A binder for this site has to combine two kinds of chemistry. The target, the bacterial UPF0251 protein A2Z46_03140, presents hydrophobic side chains on neighbouring helices and strands, interspersed with charges and backbone groups that need polar partners if they are taken out of water. The binder is an 89-residue minibinder. All structures and outcomes here are computed predictions, with no binding measurements behind them.

Target sequence: MPRHKKQRLCGCRFKGKAFKPTGIPMSRVDYVTLFHDELEALKLCDLDDLTQEEAGKRMGVSRGTVQRILSSGRKKVASALSEGKAVVFE

Starting binder: SALSLAALRLAKAVREFSAAIGKYYELLLEEEDEELALAKRIPARSVRRRKFGHLSPEQQKEANEIMRELAKKNGFKFDWEFVNVEEDQ

The two are predicted to dock like this:
Amino acid sequence: MPRHKKQRLCGCRFKGKAFKPTGIPMSRVDYVTLFHDELEALKLCDLDDLTQEEAGKRMGVSRGTVQRILSSGRKKVASALSEGKAVVFE
Amino acid sequence: SALSLAALRLAKAVREFSAAIGKYYELLLEEEDEELALAKRIPARSVRRRKFGHLSPEQQKEANEIMRELAKKNGFKFDWEFVNVEEDQ
């Protein structure tokens, strides 16, 4: 997905779950989509304070895979915070 | 230096925001993963039908307060709020 272009999901609505900036309607807000594995990695590593290796054991993937997933999730959150985007869940 | 400090503050804010989102992780899974919740030792009744879009008013208020405080603490321009996006009804 091009990161500098707003993307509609084939006429699909949001899945009914988001953290969005106040004062901007959902129809006009830029957004990032946080996938389940990204959310799980963020929860395990940033909330539960597990190491990436421990999170990998929980998620059934390698530590290196956790690192990539976590990096992607954190980048999306940073984009939302710095650019005023909604965080949409699938 | 000023650049290093700004980078550290953003990293801290990202971690705090991610943790706040993760706090609602189980509720975000309810509708899509009822079978998985049962398999992962999350009692179906305890997460039963608190599916996304059915957070109690109290849970929504708590989420909004957490996001508002994070935005204020870190100087971001917007408050974030948890929303249930329903097409109709």

At the start, binder helix 1 lies across the target's helices, while binder strand 1 and its flanking loops pair with the target backbone between G16 and T22. Each candidate is made from, and compared with, the baseline, meaning the best design so far. Residues belong to the binder unless labelled as the target's.

I21L, in helix 1, leaves predicted binding about the same. Isoleucine touches target L39 and F89, whereas leucine touches target F19 and F89. One hydrophobic contact seems to replace another, and the baseline stands.

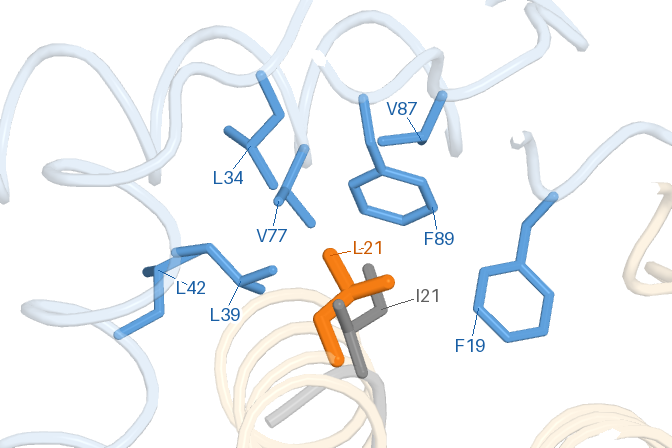
I21L near target F19, L39 and F89, with the old side chain gray, the new one orange and target residues blue. In every panel, a dashed line is a polar contact in that particular model; the description keeps to bonds found in a majority of the models.

W80F/E81Q, in strand 1, makes no appreciable difference to predicted binding and is not kept. Phenylalanine stays against target K20, P21 and L81 but loses tryptophan's hydrogen bond to the target K85 backbone. Glutamine turns the salt bridge with target K20 into a hydrogen bond. The binder shifts, and new contacts from I21 and Y24 may compensate.

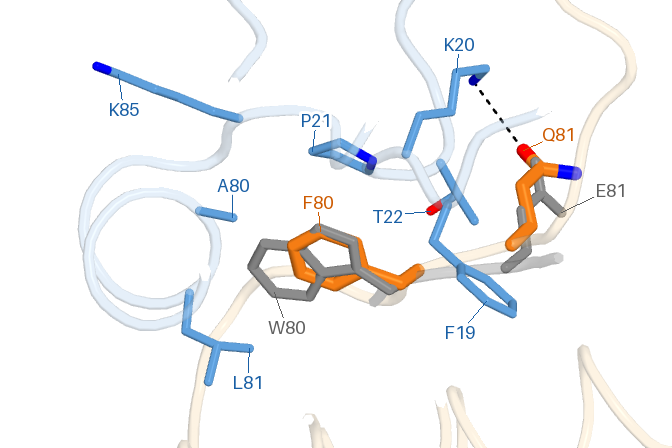
W80F/E81Q with target K20, P21, L81 and K85.

With V83F, further along the strand, predicted binding is essentially unchanged, so valine stays. The ring gives up packing against target A18 but retains the backbone hydrogen bond to it, which may matter more here than side-chain size.

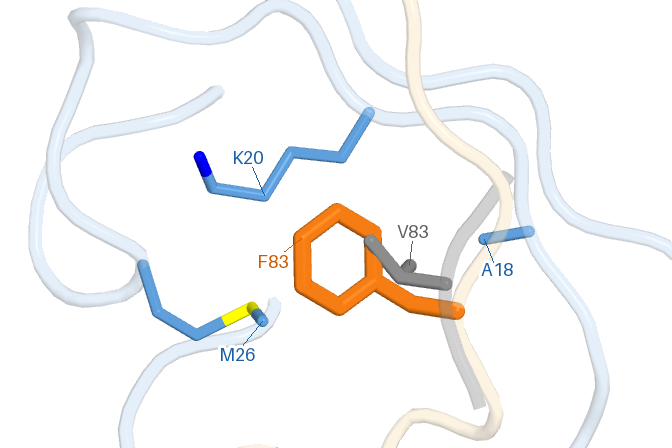
V83F beside target A18, K20 and M26.

W80F/F82Y is predicted to improve binding and becomes the baseline. F80 covers target F19, K20, P21 and L81, much as tryptophan did, while Y82 keeps target F19 and also reaches target K17. In helix 1, E26 gains a salt bridge to target K43 as R15 loses one to target D46. Tyrosine's ring and polar tip plausibly suit a border between aromatic and charged residues, but F82Y is never tested alone, so the gain belongs to the pair.

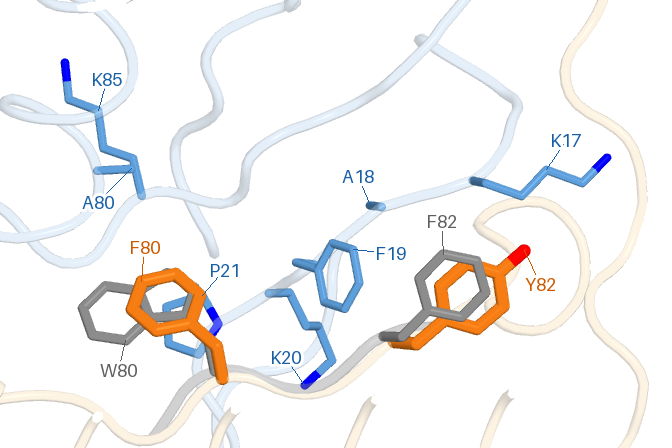
W80F/F82Y with target K17, F19, K20 and P21.

G22D/N84T gives a far poorer predicted binder and is discarded. Beforehand, G22 in helix 1 only grazes target L39, K43 and L47, and loop residue N84 grazes target G16 and K17. Afterwards the binder cannot be placed reliably. A carboxylate close to two leucines could be costly, though either substitution may be responsible.

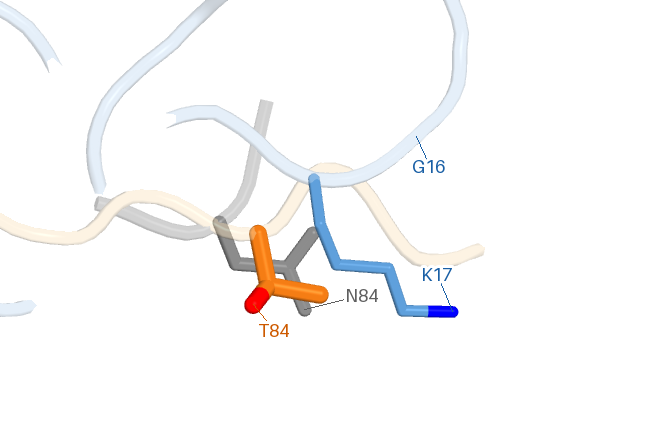
N84T near target G16 and K17.

S18L/E81Q is predicted to impair binding, so the baseline holds. In helix 1, leucine adds target D46 to serine's contact with target L42, but the binder shifts, parting R15 from its packing against target D46 and A19 from target L47. Glutamine again forfeits the salt bridge to target K20. Crowding by leucine is a reasonable suspicion, which this pair cannot confirm.

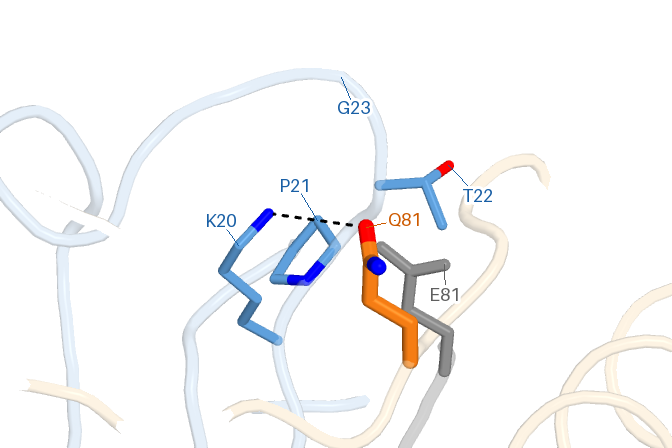
E81Q with target K20, P21 and T22.

F52R/F80S yields a poorer predicted binder and is dropped. Loop residue F52 rests against target H36, L39 and F89, whereas arginine finds no lasting partner. Serine at 80 only skims the surface that phenylalanine covered, and the binder moves. Both substitutions remove aromatic packing, so both may contribute.

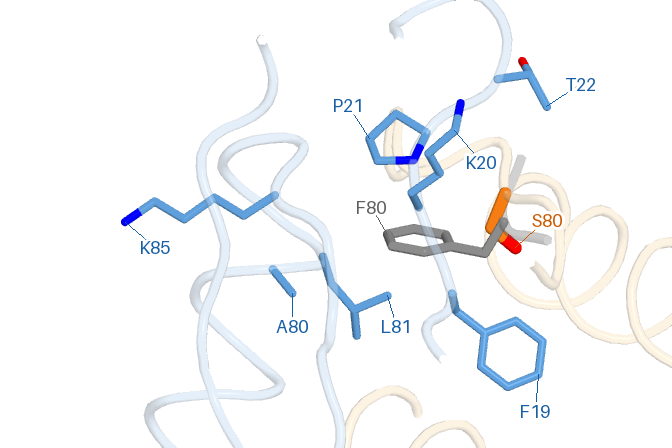
F80S with target F19, K20, P21 and L81.

V85P, in the loop after strand 1, has little effect on predicted binding and is not adopted. Valine touches target F14 and K15 and forms a backbone hydrogen bond with target G16. Proline, which has no amide hydrogen, loses that bond and settles against target G16 and K17, apparently an even trade.

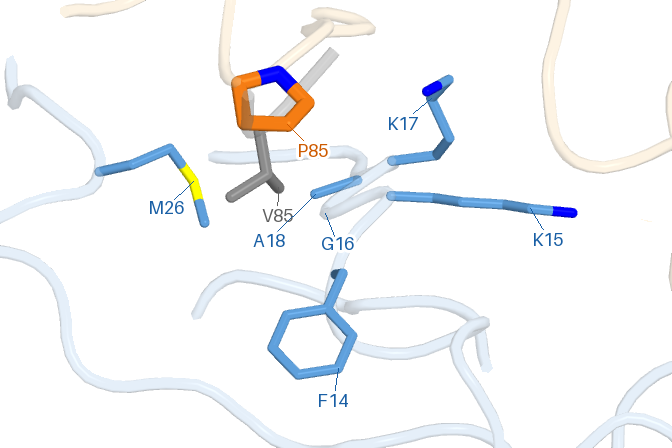
V85P alongside target F14, K15, G16 and K17.

F80T is predicted to impair binding severely, and phenylalanine stays. No dependable arrangement of the complex emerges. This single substitution isolates position 80, and the likely explanation is that small, polar threonine cannot replace a ring spanning target F19, K20, P21 and L81.

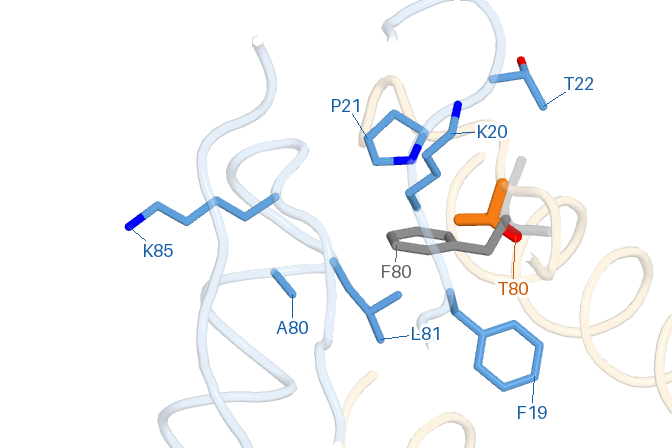
F80T with target F19, K20, P21 and L81.

V14W, in helix 1, makes a much poorer predicted binder and is rejected. Valine fits against target R74, V77 and A78, but with tryptophan the binder's position becomes uncertain. Closely packed helices probably leave too little room for an indole, however hydrophobic it is.

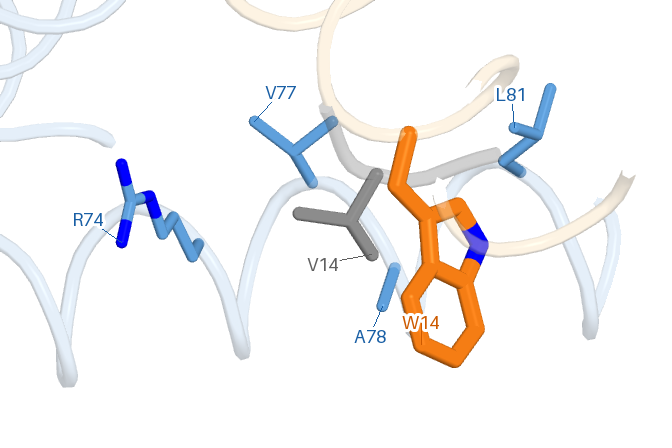
V14W facing target R74, V77, A78 and L81.

Y24F/V85P is predicted to improve binding greatly, and both substitutions enter the baseline. Y24 in helix 1 has no persistent target contact, whereas F24 meets target F19 and F89. Proline again sits by target G16 without the hydrogen bond. Because V85P alone changed little on the same baseline, Y24F probably drives the gain, perhaps helped by the proline. Removing the hydroxyl may let the ring join an aromatic cluster without burying a polar group.

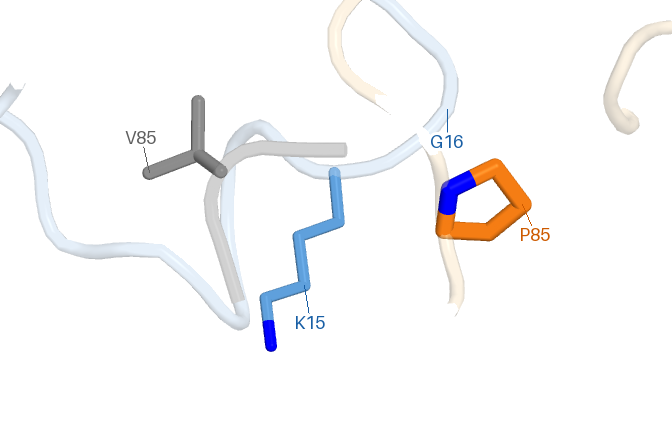
V85P near target K15 and G16, with the old binder laid onto the new pose.

D79S, just before strand 1, produces a better predicted binder and is carried forward. Serine preserves the backbone pairing with target T22 and adds a further hydrogen bond to that residue. In helix 1, S18, I21 and Y25 pick up target L42, V77 and H36 respectively. A small, neutral side chain may ease the loop's approach to the target.

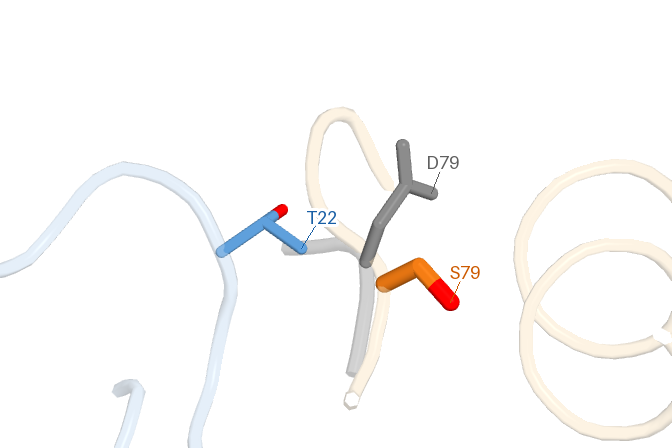
D79S beside target T22.

For the loop substitutions R49Q/F52W, the prediction is sharply impaired binding, and neither is kept. Position 49 makes no sustained target contact in either form. Tryptophan retains target H36, L39 and F89, adds target K17 and hydrogen-bonds to the target E90 backbone. Despite some losses elsewhere, the contacts do not explain so large a drop: touching more residues need not mean fitting better.

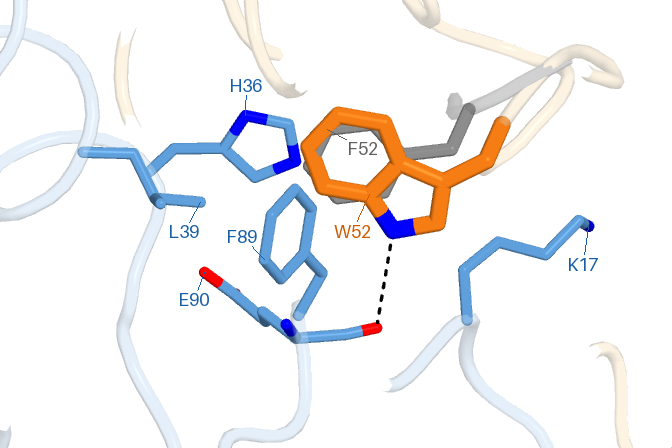
F52W among target K17, H36, L39, F89 and E90.

F52V/M67W is a far poorer predicted binder, leaving the baseline in place. Valine reaches only target K17, abandoning target H36, L39, F89 and E90. In helix 3, tryptophan touches target F19 just as methionine does. Lost coverage at 52, excess bulk at 67, or both could account for the result.

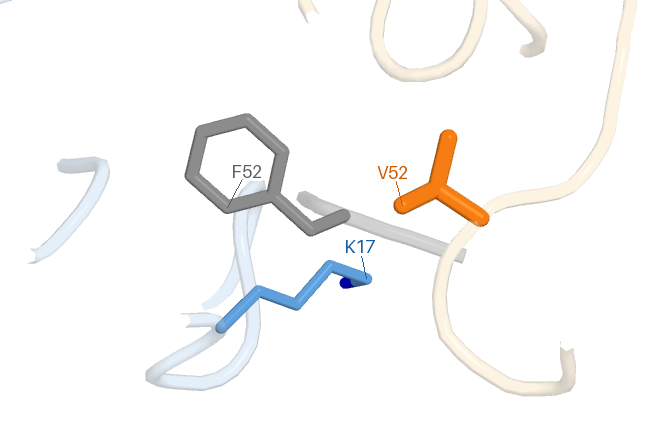
F52V near target K17, with the old binder laid onto the new pose.

E81Q/N84D leaves predicted binding roughly level and is set aside. Glutamine loses the salt bridge to target K20 but keeps the backbone pairing, while aspartate adds a salt bridge to the existing contact with target K17. The two charge changes may cancel, or both may matter little.

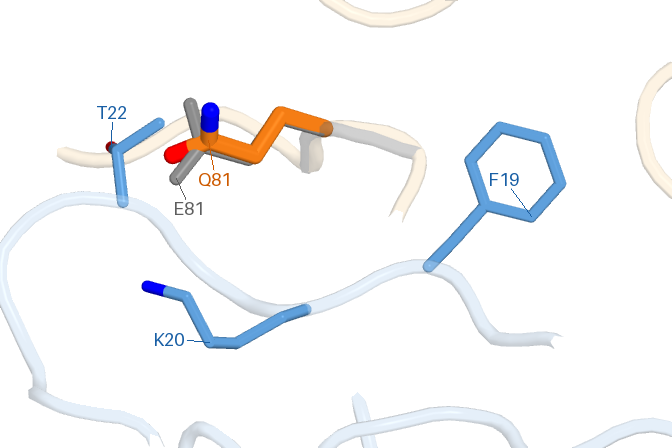
E81Q with target F19, K20 and T22.

F24W/N64D is predicted to impair binding heavily and is not retained. Tryptophan keeps target F19 but loses target F89, and in helix 3 aspartate loses asparagine's faint contact with target F19. The larger ring may fit the aromatic cluster badly, although the new charge could also contribute.

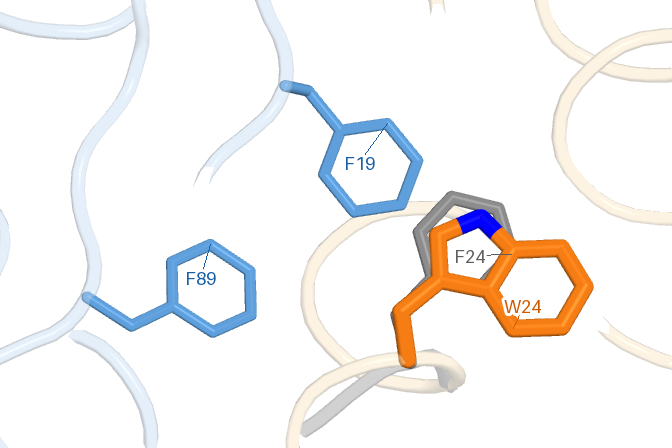
F24W with target F19 and F89.

The best design overall carries Y24F/D79S/W80F/F82Y/V85P. It is a far better predicted binder than the start, and its interface is modelled with confidence.

Final binder: SALSLAALRLAKAVREFSAAIGKFYELLLEEEDEELALAKRIPARSVRRRKFGHLSPEQQKEANEIMRELAKKNGFKFSFEYVNPEEDQ

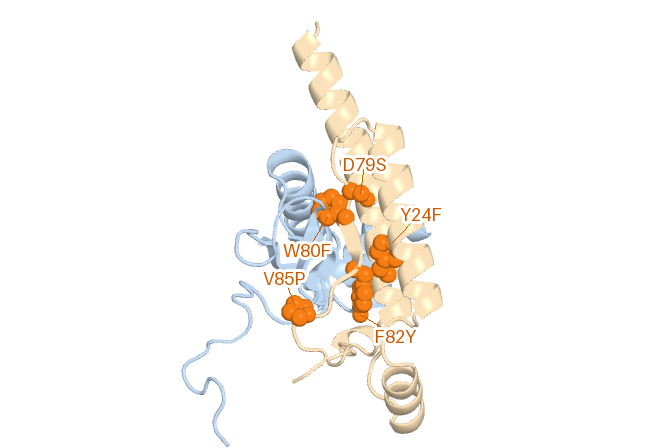
The final complex, with the target pale blue, the binder pale orange and side chains that differ from the start as orange spheres.

Against this target, the predictions favor hydrophobic side chains of matched size. Helix 1 does best with compact valine at 14 against target V77 and A78, an aliphatic residue at 21, and phenylalanine at 24 against target F19 and F89. Phenylalanine is also favored at 52, by target H36 and L39, and at 80, by target P21 and L81. Along the strand, the predictions favor intact backbone pairing with target A18, K20 and T22, serine at 79, and tyrosine at 82 together with F80. Positions 81, 83 and 85 appear more tolerant.

The clearest things to avoid, by these predictions, are great bulk at 14 and a small polar residue at 80. Evidence from paired substitutions also counsels against enlarging 18, 24 or 67, placing an acid at 22 or 64, or replacing F52.